# Substitutions in a minibinder against a putative pre-16S rRNA nuclease

The target was a bacterial putative pre-16S rRNA nuclease.

Target sequence: MRIMGLDFGKKTIGVAISDENSITAQPLKTILRASRDKDMTELKEIIRAFEVSSVVVGLPVNMNGTYGPQSETVLKFIETVKAETGLPVVPWDERLSTMAVNKVLIEGDISRKKRKEVVDKLAASYILQGYLDSRGRLSP

Starting minibinder: GDDDADEADDRLVRRLLPIFRRLPPRRVERFLRRNGLSPDDDMYDVLKRLVRRKGRGYFQVLAYALEEDAQ

Computed backbone of the complex, before any changes:
Amino acid sequence: MRIMGLDFGKKTIGVAISDENSITAQPLKTILRASRDKDMTELKEIIRAFEVSSVVVGLPVNMNGTYGPQSETVLKFIETVKAETGLPVVPWDERLSTMAVNKVLIEGDISRKKRKEVVDKLAASYILQGYLDSRGRLSP
Amino acid sequence: GDDDADEADDRLVRRLLPIFRRLPPRRVERFLRRNGLSPDDDMYDVLKRLVRRKGRGYFQVLAYALEEDAQ
């Protein structure tokens, strides 16, 4: 079963997908946000094409663990996805995901131009992989 | 289980090997030294240790970025 990971941003939605065994994540695409209906249509097309069974959404909490305006916006988005798809949607704490991704890319000597092109979908992949790894730690 | 996680790490290392072989040797050496490792060691073992230390997410990000540059 495949899990979809989402990085919901101001202008974009980063999208990642897992393998069929829910072990590894890979980036899929970046959606340029247009409207609620258009964005949901794009997501539903991906869900159908890959037979997605659940969704993980990065939840940007404040560093002190409290919710801010962006957290509240993402929580509303999560409820929209649940309502429109009928799928389980899991929030996943991603306080530093974009910063962590940029650090990885810099340590790998990836150019600034390339980093800008890939960071959103890689953030989604990084969020999803963190979730998948947390599930694996509970295996007997 | 543990076997599934180890297999995922090994698959990632096998994906990383050809990527690192295509990089300029000085770039690989700089990366390894940054991480306290030697280019003289077996590359599979070096990458396996790094995947375990930094996590699969780190190297999945790096692999995808490097593979997209090749396109």
């Amino acid at each position: 079963m495949r899990i979809m990971g989402l990085d919901f941003g101001k202008k974009t939605i980063g999208v990642a997908i897992s393998d069929e065994n829910s072990i590894t994540a890979q980036p899929l695409k970046t959606i340029l946000r247009a409207s609620r209906d258009k964005d949901m249509t794009e997501l539903k097309e991906i869900i159908r094409a890959f037979e997605v069974s659940s969704v993980v959404v990065g939840l940007p909490v404040n560093m002190n663990g409290t919710y801010g305006p962006q957290s509240e916006t993402v929580l509303k988005f999560i409820e929209t996805v649940k309502a429109e798809t009928g799928l389980p949607v899991v929030p996943w704490d991603e306080r530093l995901s974009t910063m962590a991704v940029n650090k990885v890319l810099i340590e790998g000597d990836i150019s600034r131009k390339k980093r800008k092109e890939v960071v959103d979908k890689l953030a989604a992949s990084y969020i999803l992989q963190g979730y998948l790894d947390s599930r694996g730690r509970l295996s007997p | 289980g543990d076997d599934d996680a180890d297999e995922a790490d090994d698959r990632l290392v096998r994906r990383l090997l050809p990527i690192f072989r295509r990089l300029p040797p000085r770039r690989v050496e700089r990366f390894l030294r940054r991480n306290g490792l030697s280019p003289d060691d077996d590359m599979y073992d070096v990458l396996k240790r790094l995947v375990r230390r930094k996590g699969r997410g780190y190297f999945q990000v790096l692999a995808y970025a490097l593979e997209e540059d090749a396109q």

All structures and outcomes described here came from a prediction model, not from measurement, and real binding may differ.

## Helix 4 and the helix 2 region

The E68->A mutant had about the same predicted affinity as the starting sequence, which remained the working design. In helix 4, E68 had formed a salt bridge with target K114, which alanine only grazed. That charge pair therefore appeared dispensable.

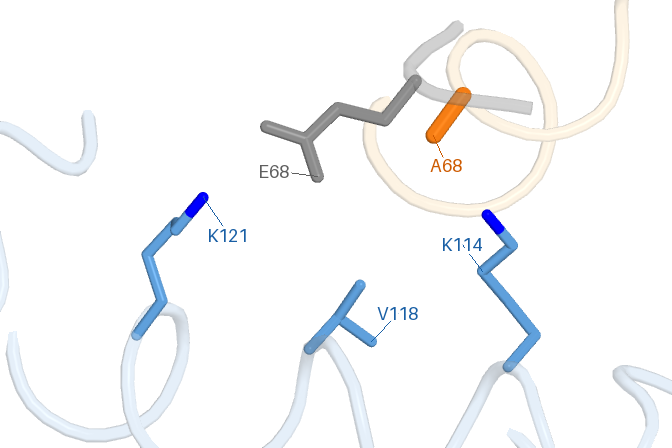
E68->A, with the old side chain in gray, the new one in orange and target K114, V118 and K121 in blue. These views use one predicted model apiece and draw its polar contacts as dashes; a bond that most other predictions lack is treated as absent in the text.

Together, R27->N and R34->M were predicted to impair binding. Of these helix 2 arginines, R27 had hydrogen-bonded to the backbone of target G108 and D109, while R34 had bonded to the backbone of target E107 and paired with target D109. The mutant could not be placed reliably, perhaps because two positive charges facing an acidic patch were gone.

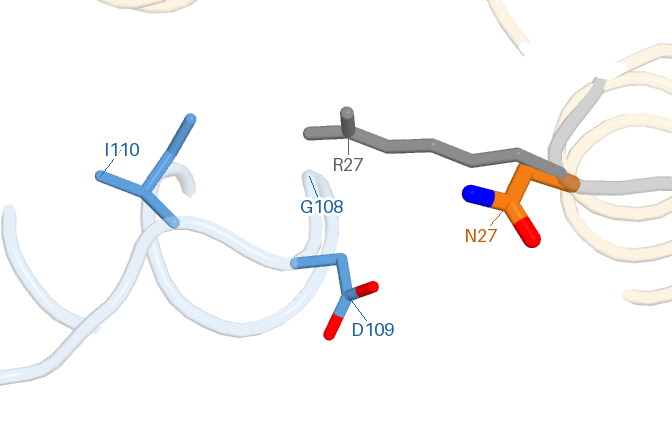
R27->N beside target G108, D109 and I110.

L23->M left predicted binding essentially unchanged. Neither side chain at this binder loop position made persistent contact with the target.

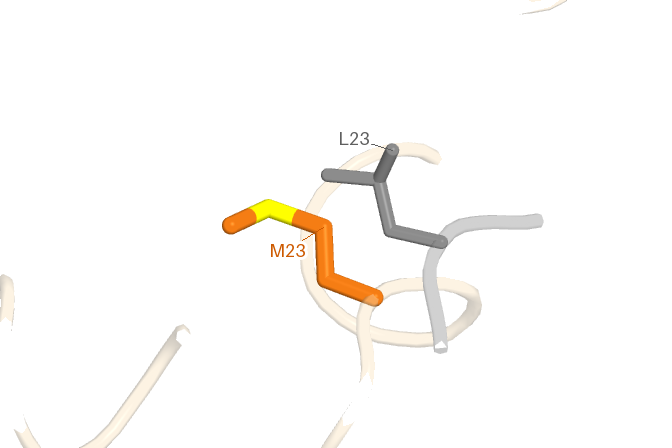
L23->M, with no target residue near enough to be drawn.

The mutant carrying Y64->F and A65->Y was a far poorer predicted binder. In helix 4, Y64 had rested against target P27 and L122, and A65 against target I110. No dependable binding mode emerged. A tyrosine may not have fitted in the space of an alanine, although the loss of the Y64 hydroxyl was not tested separately.

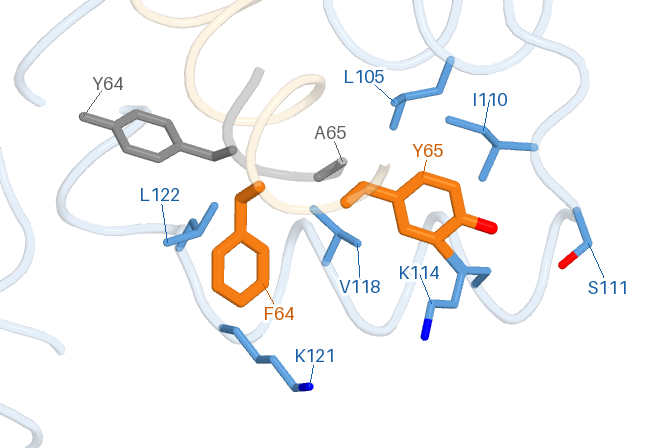
Y64->F and A65->Y among target residues including L105, I110, V118 and L122.

With Q60->Y and L62->Q, both in helix 4, predicted affinity was lower. Y60 lay against target T24 and Q129 but lacked the hydrogen bond that Q60 had made to the latter. L62 had only brushed target V104 and G108, whereas Q62 bonded to the backbone of target V104. Either the lost bond or the cost of placing an amide in nonpolar surroundings could have been responsible.

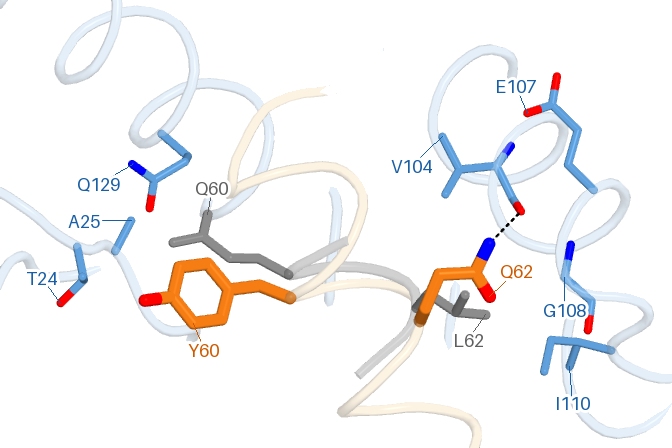
Q60->Y and L62->Q with nearby target residues including T24, V104 and Q129.

## The nonpolar face of helix 4

Combining Y64->V with D69->E gave a far better predicted binder, which became the working design. Valine kept the contact with target L122 but lost target P27, and position 69 stayed at the fringe, near target I110. Elsewhere, binder F31 gained contact with target E107, while binder Y58 reached target A100 but lost its hydrogen bond to target E107. These mixed changes did not explain so large a gain.

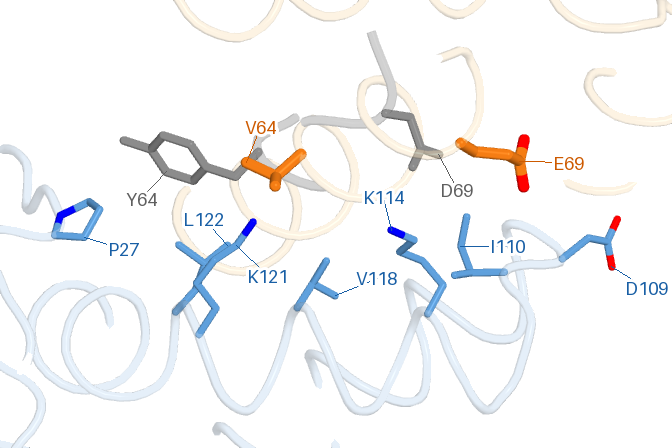
Y64->V and D69->E with target residues including P27, D109, I110 and L122.

The R27->K and L62->F mutant underperformed badly in silico. In the working design, R27 bonded to the backbone of target G108 and D109, and L62 nestled among target V104, L105 and I110. The mutant's placement was uncertain. Crowding by the phenyl ring and lysine's more limited hydrogen bonding were both plausible causes.

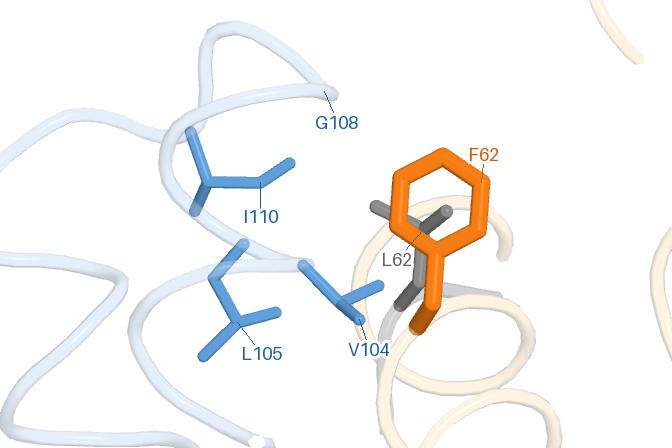
L62->F facing target V104, L105, G108 and I110.

D6->E, V64->Y and A70->L were jointly predicted to improve binding, and all three were carried forward. The restored tyrosine spread across target P27, V118, K121 and L122, of which valine had reached only L122, and binder Y58 regained its hydrogen bond to target E107. Binder positions 6 (helix 1) and 70 (helix 4) made no lasting contact before or after. The ring's broader coverage may have helped, but its contribution was not isolated.

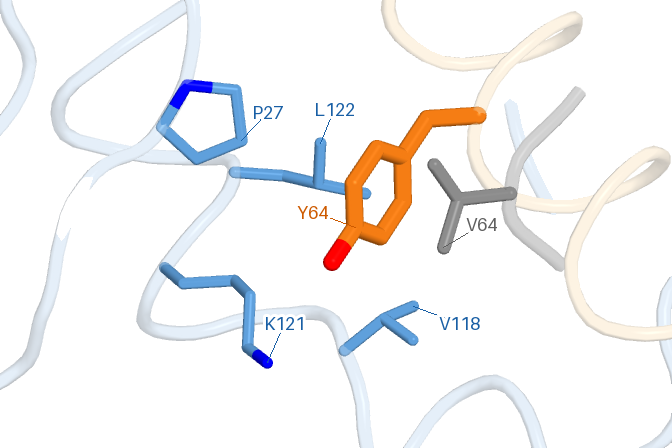
V64->Y against target P27, V118, K121 and L122.

## Polar contacts around target E107, D109 and Q129

N35->Q in helix 2 made no appreciable difference to predicted affinity and was not kept. Asparagine had no stable contact, and the longer glutamine only just reached target E107, apparently too lightly to matter.

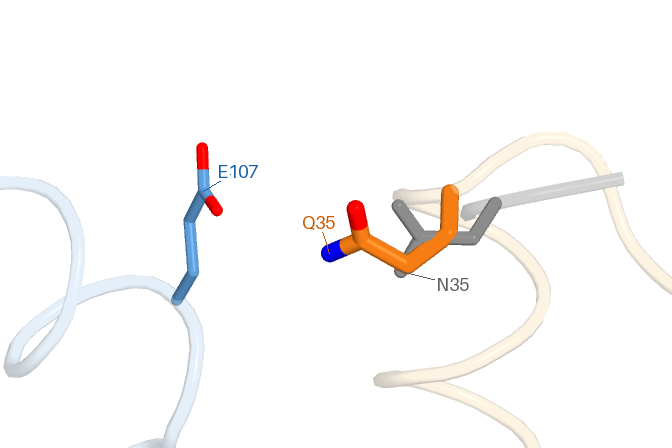
N35->Q near target E107.

The R34->K mutant performed on a par with the working design in silico, and arginine was retained. Lysine preserved the salt bridge to target D109 but not the hydrogen bond to the backbone of target E107, suggesting that a positive charge was sufficient here.

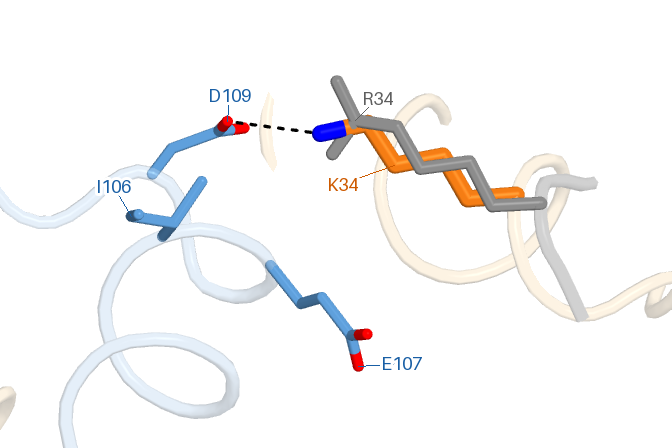
R34->K alongside target I106, E107 and D109.

R56->N gave a poorer predicted binder. This helix 4 position still touched target Q129, but the short, neutral side chain lost the salt bridge to target D133. Binder Q60 also lost its hydrogen bond to target Q129, so the arginine probably supported a small polar network.

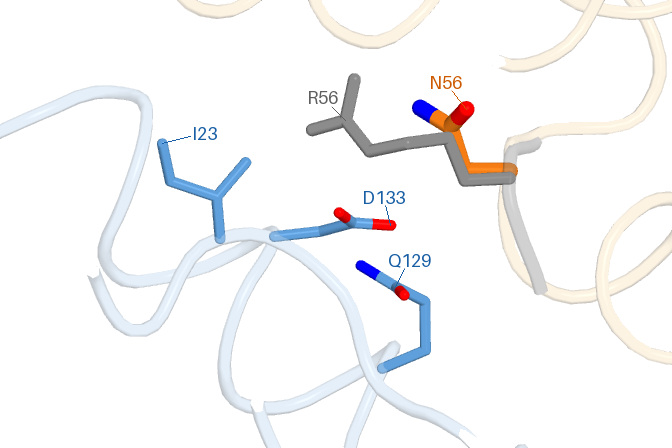
R56->N with target I23, Q129 and D133.

For the mutant combining R27->F, R34->N and Q60->S, predicted affinity was much lower. F27 lay against target G108 and D109 but could not replace arginine's hydrogen bonds. N34 lost its hold on target E107 and D109, and S60 no longer bonded to target Q129. Polar interactions thus vanished at three sites at once, and their individual costs could not be separated.

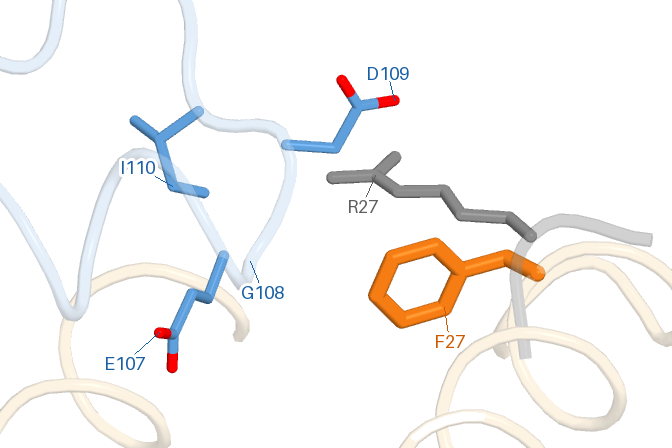
R27->F next to target E107, G108, D109 and I110.

K54->E in helix 3 was predicted to impair binding severely. Lysine had made only marginal contact with target E107, and glutamate made no persistent contact, so contacts alone did not account for the size of the effect. Charges act at a distance, and the reversal probably turned attraction to this acidic patch into repulsion.

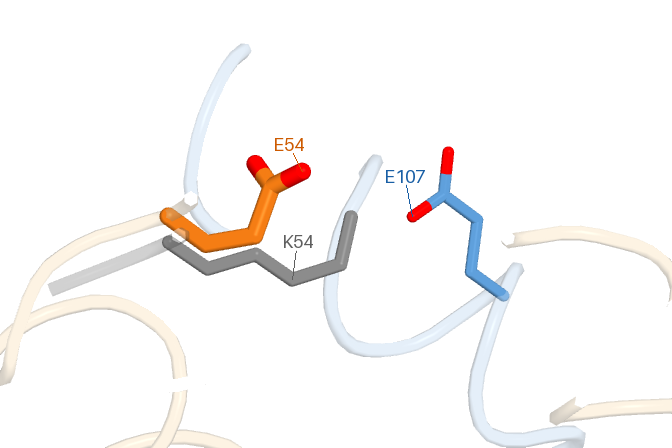
K54->E near target E107.

## The surface around target V104 and L122

The R27->K, V61->I and E69->D mutant was a much poorer predicted binder. K27 touched target D109 but lost the backbone hydrogen bonds to target G108 and D109. In helix 4, I61 kept valine's contacts with target V101, V104, L105 and L122 and added target Y126, while position 69 remained peripheral. The missing bonds or the extra bulk at position 61 may have been to blame.

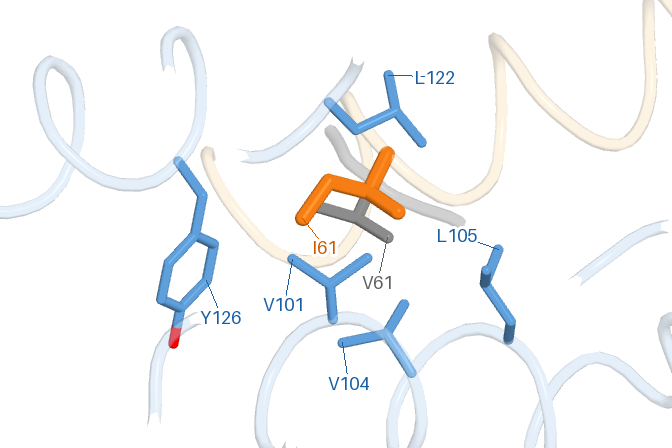
V61->I among target V101, V104, L105, L122 and Y126.

V61->A outperformed the working design in silico and was carried forward. Alanine only skimmed target V104, L105 and L122, against which valine had packed. However, binder F31 gained contact with target G108 and binder E68 with target V118, although binder Y64 lost target K121. The smaller side chain may have let helix 4 settle more favorably.

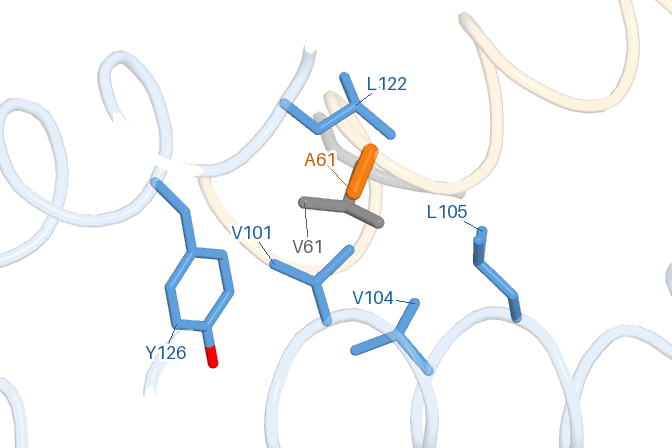
V61->A among target V101, V104, L105, L122 and Y126.

R30->H, Y58->W and E68->V together lowered predicted affinity sharply. In helix 2, histidine gave up the R30 salt bridge to target D109. In helix 4, W58 still touched target V104 and hydrogen-bonded to target E107, but no longer packed against the latter, and V68 kept target V118 while losing target K114. Since E68->A had been tolerated earlier, positions 30 and 58 were the likelier causes, though neither was changed alone.

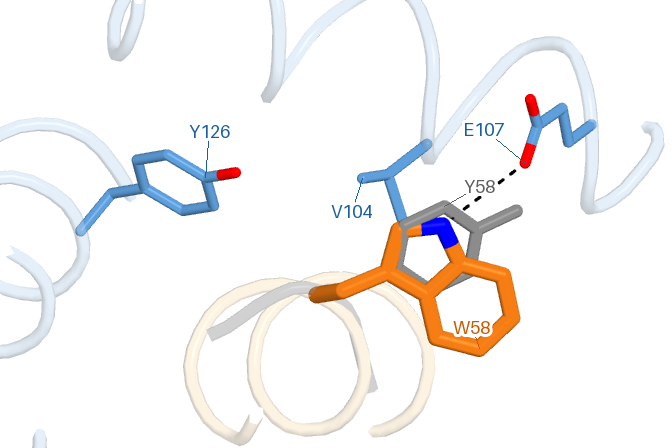
Y58->W with target V104, E107 and Y126.

The L32->F, A61->I and A65->L mutant underperformed in silico by a wide margin. Position 32 in helix 2 made no lasting target contact with either side chain. I61 pressed against target V104, L122 and Y126, and L65 added target L122 to the existing contact with target I110. Meanwhile, the contacts gained with V61->A disappeared, as did that between binder L62 and target I110. The larger side chains may have propped helix 4 away from the surface.

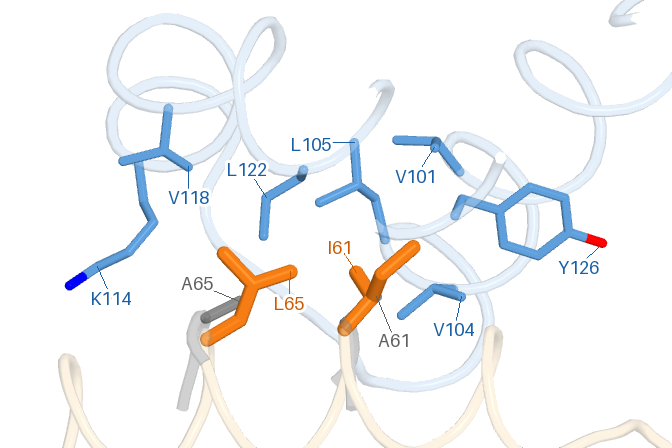
A61->I and A65->L facing target residues including V104, L105, L122 and Y126.

## The interface as a whole

The best design was the working design produced by V61->A. It differed from the start by D6->E, V61->A, D69->E and A70->L, and was a far better predicted binder with a confidently modelled interface.

Final minibinder: GDDDAEEADDRLVRRLLPIFRRLPPRRVERFLRRNGLSPDDDMYDVLKRLVRRKGRGYFQALAYALEEELQ

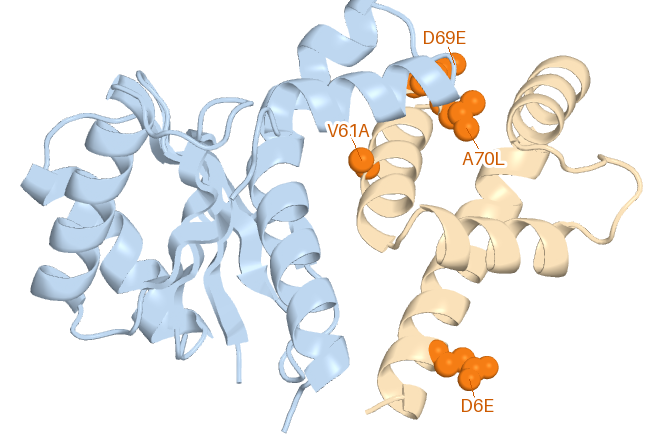
The final complex, with the target in pale blue, the binder in pale orange and side chains that differ from the start as orange spheres.

The predictions favored positive charge facing target E107 and D109. In the final model, binder R30 and R34 paired with target D109, binder K54 paired with target E107, and binder R27 hydrogen-bonded to the adjoining target backbone. Lysine served at position 34, whereas every mutant lacking R27 fared worse, though each carried other substitutions. At a second polar site, the predictions favored binder R56 opposite target D133 and a hydrogen-bonding Q60 opposite target Q129.

Helix 4 also covered the target's nonpolar surface. The favored arrangement had tyrosines at binder positions 58 and 64, leucines at 62 and 66 against target I110, and alanines at 61 and 65. Valine at 64 also appeared in an improved mutant, and E69 accompanied the one large gain without a clear structural role. The predictions argued against negative charge at position 54, against losing the salt bridge at 56 and, on evidence from combined substitutions, against added bulk at 61, 62 and 65, even where it created new contacts.